The target is a DUF2384 domain-containing protein from Alphaproteobacteria.

Target sequence: MKEVAHAALAEPQTPSADKGAVALRAFFNIAKAWNLDEKEQMSLLGLTSRSTLQSWKAGKVSRIDRDKLERISYILGIYKALHILLPVRQIADDWIRQPNTAPIFGGRSALDRMTAGNVGDLQIVRQYLDAERG

Starting nanobody, numbered sequentially along its chain: QVQLVESGGGLVQPGGSLRLSCAASGFTFSSAYLTWVRQAPGKGPEWIADILYDTITDRDDSTKGRFTISRDNAKNTLYLQMTSLKPEDTALYYCTATDLRPLLRQGQYEYRGPGTQVTVSS

Co-folded model of the target and the binder:
């Protein structure tokens, strides 16, 4: 007989101390799904250093400040809301670049608003999508 | 309580295949950011693949085309299908689960299983 699994006896490991690295990996996956260039990625992260962006893409993250974590949190929420609202993956991933006549977008894309540089713009887009969910 | 339990490892010849499983409980599986990580003796951890929510995210790495991540939310199970295995794939393979909803709060909620050993040898 095969060895008995110890699923009930296996203990989960303690959480990682570096949530910044996990958050950035999730962000870069979204950036790939949205086909963001480096300038757009830096704008969303509120980052002015291209060398820092390159280091983070390479997994070299020692610490990330709260502003960056807050921005990533909004972006994760926006991504999730889009995939709830728009079940077809390509439509959900393309939405961020589509012209939008809603007053907060004024015929421009949500991405145009989101890359304006302020965390408040991310919050506004998140709130818009939350309202669309019901 | 959170549990992550890997299985499916073992000894396999070069060129062989394995499917690893990570059975999960104690958290909302469908909303978690899930990864497979491996660690060879004397080396640091290497993130192999990840999946965000119900969306498979493609990563460009040296295992591209040989390893495929997937999840079954009905069974709360994460999978790693491994093909064309090489001796350098020998490592302890473990899954992680991260709840990103409390990103701004104290405490990090990345959970890790104990891992399953994969050994590729003639």
């Amino acid at each position: 007989m095969k060895e008995v699994a110890h699923a009930a006896l296996a203990e989960p490991q303690t959480p990682s101390a570096d949530k910044g690295a996990v958050a950035l990996r999730a962000f870069f996956n979204i950036a790939k799904a949205w086909n963001l260039d480096e300038k757009e990625q830096m704008s969303l992260l509120g980052l002015t250093s291209r060398s820092t962006l390159q280091s983070w893409k390479a997994g070299k993250v020692s610490r990330i400040d709260r502003d960056k974590l807050e921005r990533i949190s909004y972006i994760l929420g926006i991504y999730k809301a889009l995939h709830i609202l728009l079940p077809v993956r390509q439509i959900a991933d393309d939405w961020i670049r589509q012209p939008n006549t809603a007053p907060i977008f004024g015929g421009r894309s949500a991405l145009d608003r989101m890359t304006a540089g302020n965390v408040g713009d991310l919050q506004i887009v998140r709130q818009y999508l939350d309202a669309e969910r019901g | 309580q959170v549990q992550l339990v890997e299985s499916g490892g073992g000894l396999v010849q070069p060129g062989g295949s394995l499917r690893l499983s990570c059975a999960a409980s104690g958290f909302t599986f469908s909303s978690a950011y899930l990864t497979w990580v491996r660690q060879a003796p004397g080396k640091g951890p290497e993130w192999i693949a990840d999946i965000l929510y119900d969306t498979i995210t493609d990563r460009d790495d040296s295992t591209k085309g040989r390893f495929t991540i997937s999840r079954d939310n009905a069974k709360n199970t994460l999978y790693l299908q491994m093909t064309s295995l090489k001796p350098e794939d020998t490592a302890l393979y473990y899954c992680t689960a991260t709840d990103l909803r409390p990103l701004l709060r104290q405490g990090q909620y990345e959970y890790r299983g104990p891992g399953t050993q994969v050994t590729v040898s003639s």

All structures and binding outcomes here are computed rather than measured.

## Candidate 1

The starting nanobody is the first template. Its Tyr33 rests on target Val22, Arg25 and Ala26, its Leu103 contacts target Lys19, Ala23, Leu69, Ile72 and Ser73, and its Glu110 pairs with target Arg25. How does Y33R+L103T+E110P fare?

Result: It comes out behind in the prediction, with no reliable pose. Putting a positive charge near target Arg25, removing an acidic partner and shrinking a hydrophobic contact could each contribute.

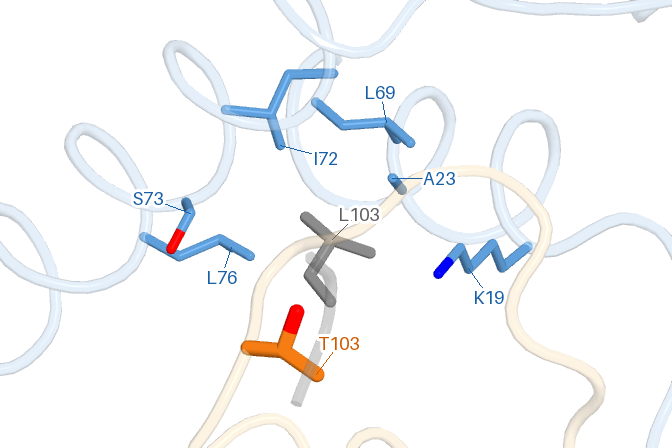
L103T, overlaid on the template's pose near target Lys19, Ala23, Leu69 and Ile72, with the old side chain gray, the new one orange and target residues blue. Here and below, any dashes link polar atoms that lie close in one sampled model; the discussion ignores those that don't recur across predictions.

## Candidate 2

Binder Tyr33 lies against target Val22, Arg25 and Ala26, while Ile56 in CDR2 grazes target Arg89. What does Y33F+I56S do?

Result: The prediction puts it far ahead, and it becomes the template. Phe33 keeps the same packing, and the Ser56 backbone hydrogen-bonds to target Lys32. The binder shifts, its Asp54 gaining a salt bridge to target Arg89 and its Ser31 losing a hydrogen bond to target Lys80. Better seating of CDR2 may explain the gain, though neither mutation is tested alone.

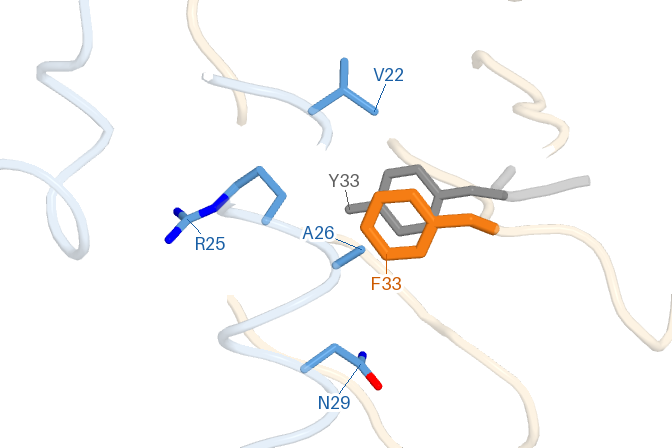
Y33F beside target Val22, Arg25, Ala26 and Asn29.

## Candidate 3

Phe33 in CDR1 covers target Val22, Arg25 and Ala26, and Tyr109 in CDR3 brushes target Gln13 and Pro15. Where does F33Y+Y109F land?

Result: Behind the template in the prediction. Tyr33 keeps those neighbors and Phe109 meets target Lys19 and Val22, but binder Asp54 loses its salt bridge to target Arg89. The restored hydroxyl may subtly disturb CDR2, though Y109F could also be responsible.

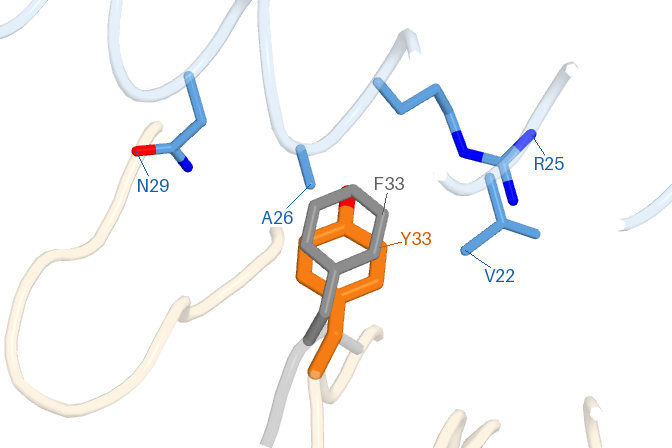
F33Y beside target Val22, Arg25, Ala26 and Asn29.

## Candidate 4

Binder Tyr53 leans on target Tyr79 and His83. In CDR3, Glu110 shares a backbone hydrogen bond with target Gln13, and Tyr111 touches target Pro12. What follows from Y53L+E110P+Y111F?

Result: This candidate falls behind in the prediction. Leu53 retains both partners, but Pro110 and Phe111 make no lasting contact. Proline lacks an amide hydrogen and restricts the backbone, which may break the pairing with target Gln13.

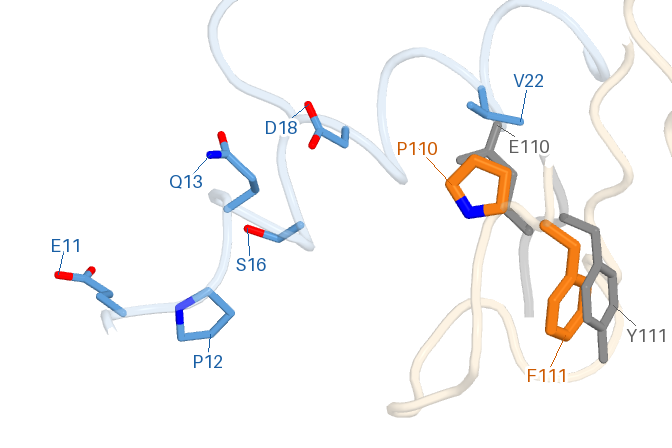
E110P+Y111F near target Glu11, Pro12 and Gln13.

## Candidate 5

Binder Thr55 sits against target Asn29, Lys32 and Ala33, its backbone hydrogen-bonded to that asparagine. Binder Gly107 skims target Pro15, and binder Tyr111 meets target Pro12. How does T55R+G107Q+Y111G compare?

Result: It comes out far behind in the prediction. Arg55 forms a salt bridge with target Asp93 but approaches the positive target Arg89. Gly111 loses contact, and the shifted pose drops the bond from binder Ser56 to target Lys32. Repulsion and lost packing plausibly outweigh the new bridge.

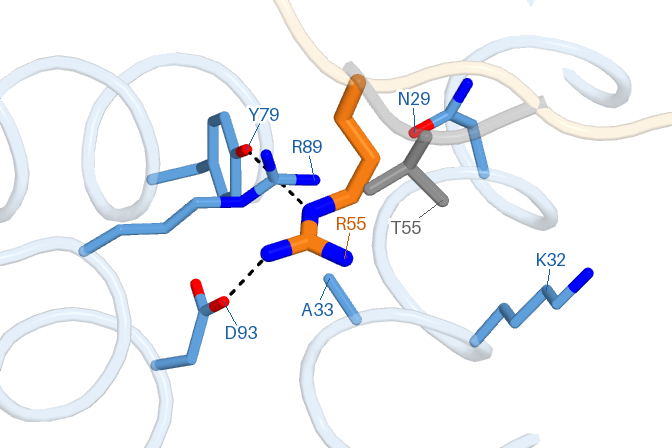
T55R among target Asn29, Ala33, Tyr79, Arg89 and Asp93.

## Candidate 6

The binder's Leu52 contacts target Ile30 and Tyr79, its Thr55 target Asn29, Lys32 and Ala33, and its Leu104 target Leu69, Glu70 and Ser73. What happens with L52E+T55L+L104F?

Result: The prediction leaves it far behind, without a dependable pose. One likely cost is burying a charged glutamate against hydrophobic target Ile30, although the two bulkier replacements may also fit poorly.

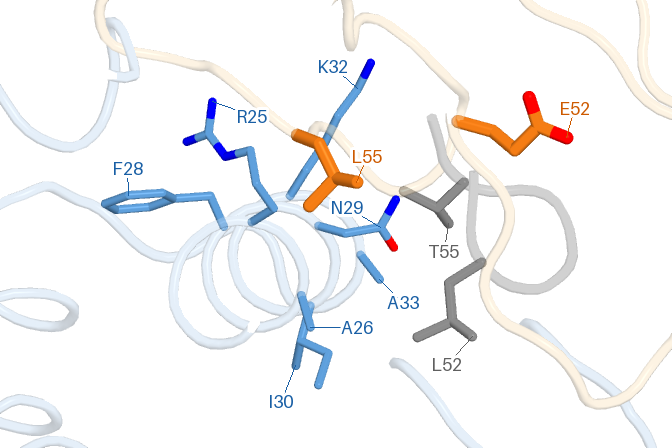
L52E+T55L, overlaid on the template's pose near target Asn29, Ile30, Lys32 and Ala33.

## Candidate 7

Asp50 in CDR2 hydrogen-bonds to target Asn29, while Gln108 in CDR3 lightly touches target Gln13, Thr14 and Pro15. What is the effect of D50L+Q108M?

Result: The pair ends far behind in the prediction, and its placement is uncertain. Leucine's side chain cannot hydrogen-bond to target Asn29, which makes D50L the likelier cause.

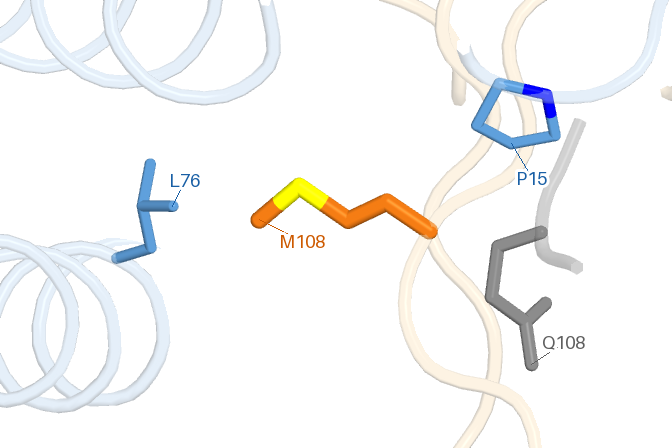
Q108M, overlaid on the template's pose, with target Pro15 and Leu76.

## Candidate 8

Binder Thr55 and Thr57 both lie against target Asn29 and Lys32, and the backbone of binder Ser56 bonds to that lysine. How does T55M+S56D+T57L perform?

Result: It comes out behind in the prediction. The pose moves, and Met55 settles on target Asn29, Ile30 and Tyr79, while Asp56 and Leu57 have no stable partner. Small side chains may be what lets this loop approach the helix closely enough for backbone hydrogen bonds.

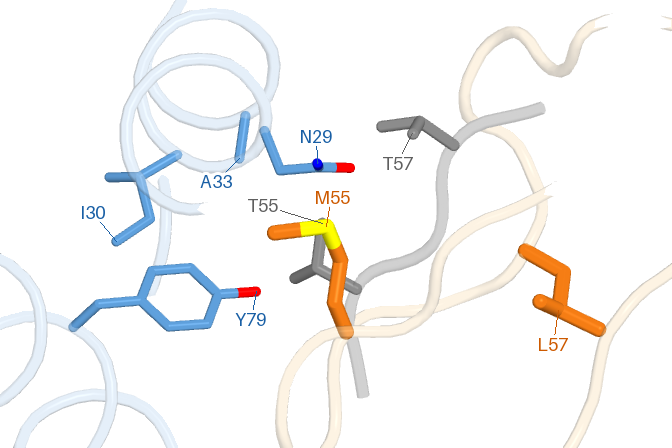
T55M+T57L near target Asn29, Ile30, Ala33 and Tyr79, with the template overlaid on the new pose.

## Candidate 9

Binder Phe33 rests on target Val22, Arg25 and Ala26, and binder Thr55 on target Asn29, Lys32 and Ala33. Where does F33E+T55M stand?

Result: Far behind in the prediction, with no trustworthy pose. Although glutamate could in principle pair with target Arg25, it probably cannot replace a ring covering the nonpolar valine and alanine. Met55 may add to the cost.

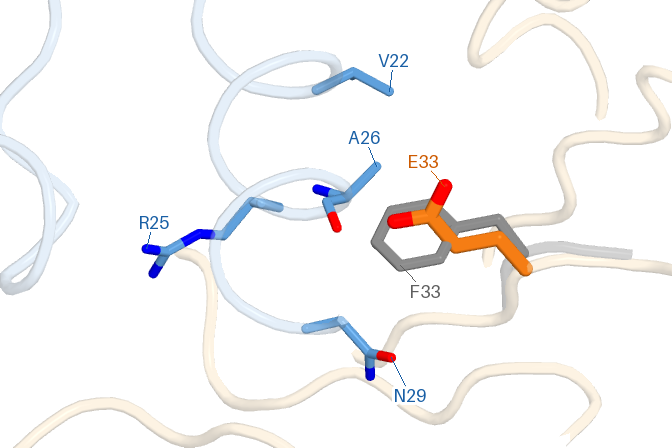
F33E, overlaid on the template's pose beside target Val22, Arg25, Ala26 and Asn29.

## Candidate 10

Ser31 in CDR1 has no regular partner, binder Thr57 contacts target Asn29 and Lys32, and binder Tyr109 grazes target Gln13 and Pro15. What does S31D+T57V+Y109P bring?

Result: It comes out ahead in the prediction and becomes the template. Asp31 forms a salt bridge with target Lys80, Val57 preserves threonine's packing, and Pro109 holds no steady contact. In the shifted pose, binder Arg59 and Glu110 engage target Arg25, though binder Arg105 loses its bond to target Lys19. Better charge pairing is a plausible reason for the combined gain.

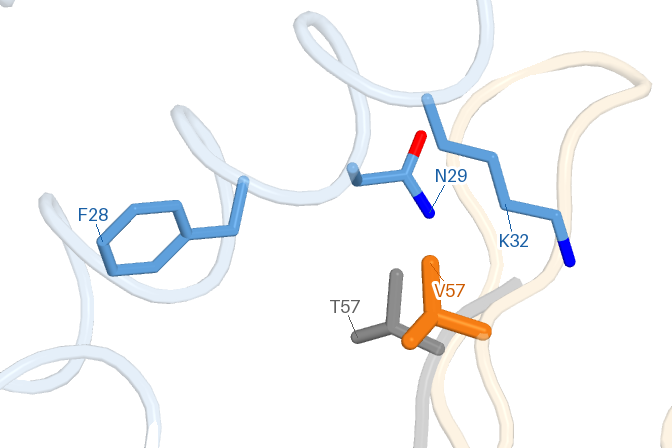
T57V beside target Phe28, Asn29 and Lys32.

## Candidate 11

Binder Gly107 just reaches target Lys19, while binder Glu110 has a backbone bond to target Gln13 and a salt bridge to target Arg25. How does G107K+E110F turn out?

Result: The prediction places it behind. Phe110 keeps the backbone bond and touches target Gln13 and Val22, while Lys107 finds no partner. The new packing may not repay the lost salt bridge, and lysine may be unwelcome near target Lys19.

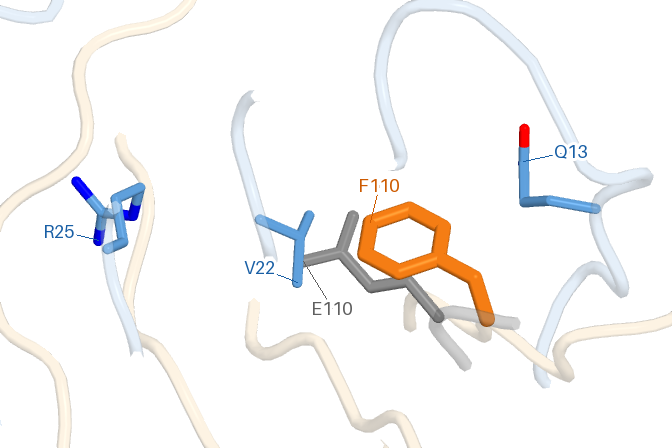
E110F with target Gln13, Val22 and Arg25.

## Candidate 12

Binder Asp58 makes no lasting contact. In CDR3, Thr98 touches target Val22 and Leu104 touches target Glu70. What comes of D58E+T98E+L104V?

Result: This set finishes behind in the prediction. Glu98 gains a salt bridge to target Lys19, but Glu58 and Val104 are unengaged. Binder Arg59 and Glu110 lose contacts with target Arg25, and binder Thr55 loses its bond to target Asn29. Those losses seem to exceed the gain.

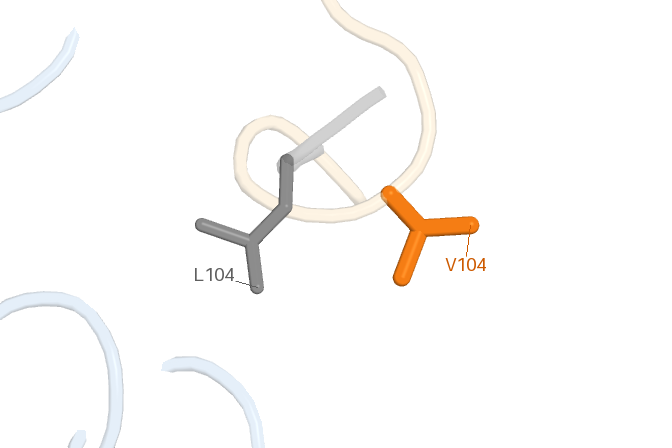
L104V, with the template overlaid on the new pose and no target residue close enough to draw.

## Candidate 13

In CDR2, Ile51 brushes target Asn29, and Tyr53 lies against target Tyr79 and His83. How does I51V+Y53V fare?

Result: It drops far behind in the prediction. Val51 still brushes target Asn29, but Val53 reaches only target Tyr79, and the pose shifts. Valine is probably too short to span both target rings, as tyrosine and leucine do.

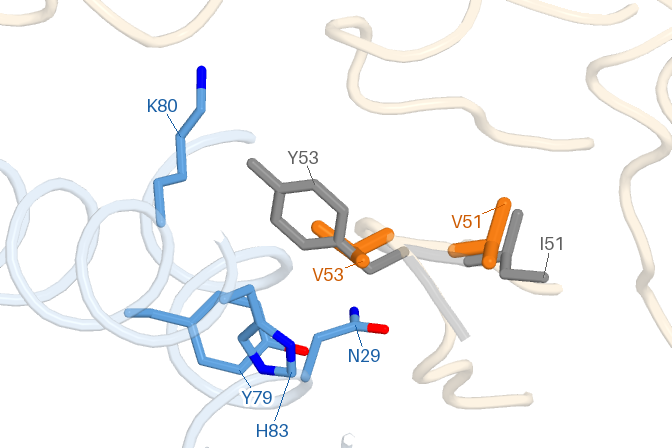
I51V+Y53V near target Asn29, Tyr79, Lys80 and His83.

## Candidate 14

Ser30 in CDR1 has no stable contact, binder Thr98 meets target Val22, and binder Gln108 skims target Lys19. What does S30P+T98E+Q108R do?

Result: In the prediction, it comes out behind. The mutated positions keep much the same contacts, but binder Glu110 loses its salt bridge to target Arg25. Arg108 might also be repelled by target Lys19, though the contacts give no clear explanation.

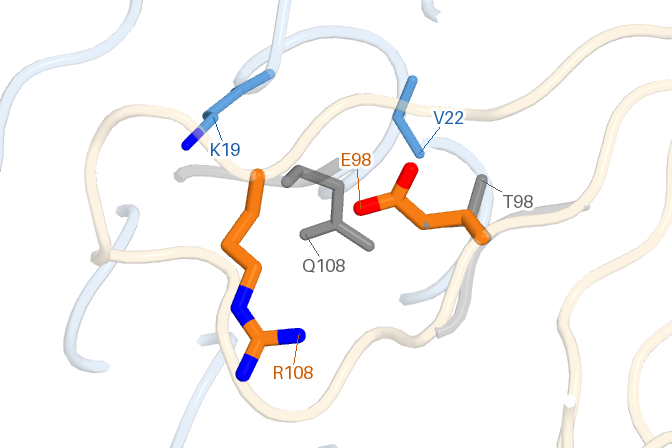
T98E+Q108R near target Lys19 and Val22, with the template overlaid on the new pose.

## Candidate 15

The binder's Leu52 contacts target Asn29, Ile30 and Tyr79, its Tyr53 contacts target Tyr79 and His83, and its Asp54 pairs with target Arg89. Where does L52T+Y53H+D54Q land?

Result: Far behind in the prediction, with no convincing pose. Smaller, more polar side chains at binder positions 52 and 53, together with the lost charge at 54, probably undermine the fit of CDR2.

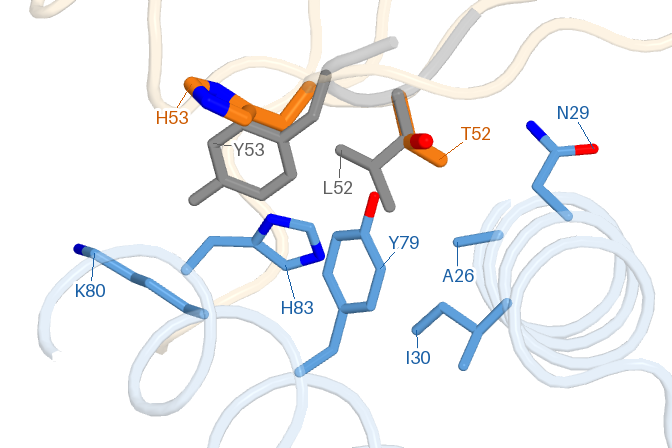
L52T+Y53H near target Asn29, Ile30, Tyr79 and His83.

## Candidate 16

Binder Ser30 and Pro102 have no regular partners, and binder Thr98 rests on target Val22. How does S30P+T98E+P102L compare?

Result: It moves ahead in the prediction and becomes the template. Glu98 stays on target Val22, and neither Pro30 nor Leu102 makes lasting contact. As the pose shifts, binder Arg101, Leu103 and Leu104 gain packing on target Lys80, Val22 and Lys19, respectively, while binder Glu110 loses its salt bridge. Candidate 14 shares S30P+T98E, so the difference lies in adding P102L, keeping Gln108, or both. Removing the proline may let CDR3 settle more closely.

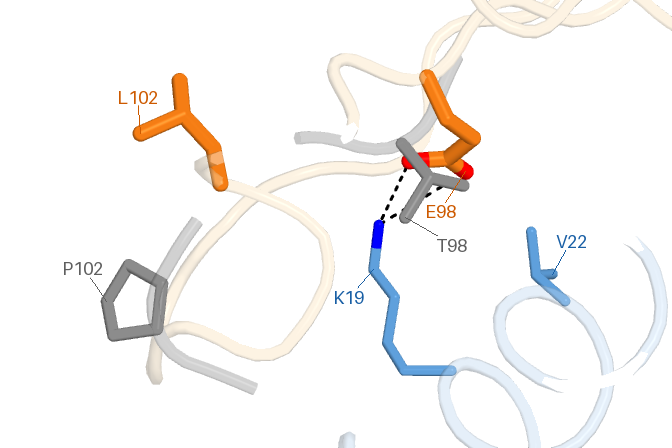
T98E+P102L with target Lys19 and Val22.

## What this target wants

The best design is candidate 16, carrying S30P+S31D+Y33F+I56S+T57V+T98E+P102L+Y109P. It comes out far ahead of the starting nanobody in the prediction, with a confidently modelled interface.

Its sequence: QVQLVESGGGLVQPGGSLRLSCAASGFTFPDAFLTWVRQAPGKGPEWIADILYDTSVDRDDSTKGRFTISRDNAKNTLYLQMTSLKPEDTALYYCTAEDLRLLLRQGQPEYRGPGTQVTVSS

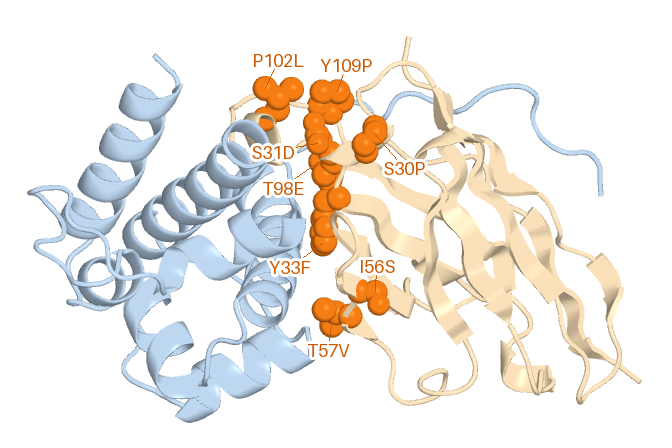
The whole final complex, with the target pale blue, the binder pale orange and side chains that differ from the start as orange spheres.

The predictions favor a binder with Phe33 over target Val22, Arg25 and Ala26, a hydrophobic Leu52 against target Ile30 and Tyr79, and an aromatic Tyr53 spanning target Tyr79 and His83. In CDR3, Leu100, Leu103 and Leu104 extend the nonpolar contact to target Leu76, Val22, Ala23 and Ser73.

Around this core, they favor binder aspartates at 31, 50 and 54, facing target Lys80, Asn29 and Arg89, respectively. Small side chains at binder positions 55 to 57 appear to allow backbone hydrogen bonds to target Asn29 and Lys32.

The predictions argue against charge at binder positions 33 and 52, a smaller residue at 53, bulk at 55, proline at 110, and losing the aspartate at 50 or 54. Since every candidate combines mutations, these preferences for individual positions remain inferences.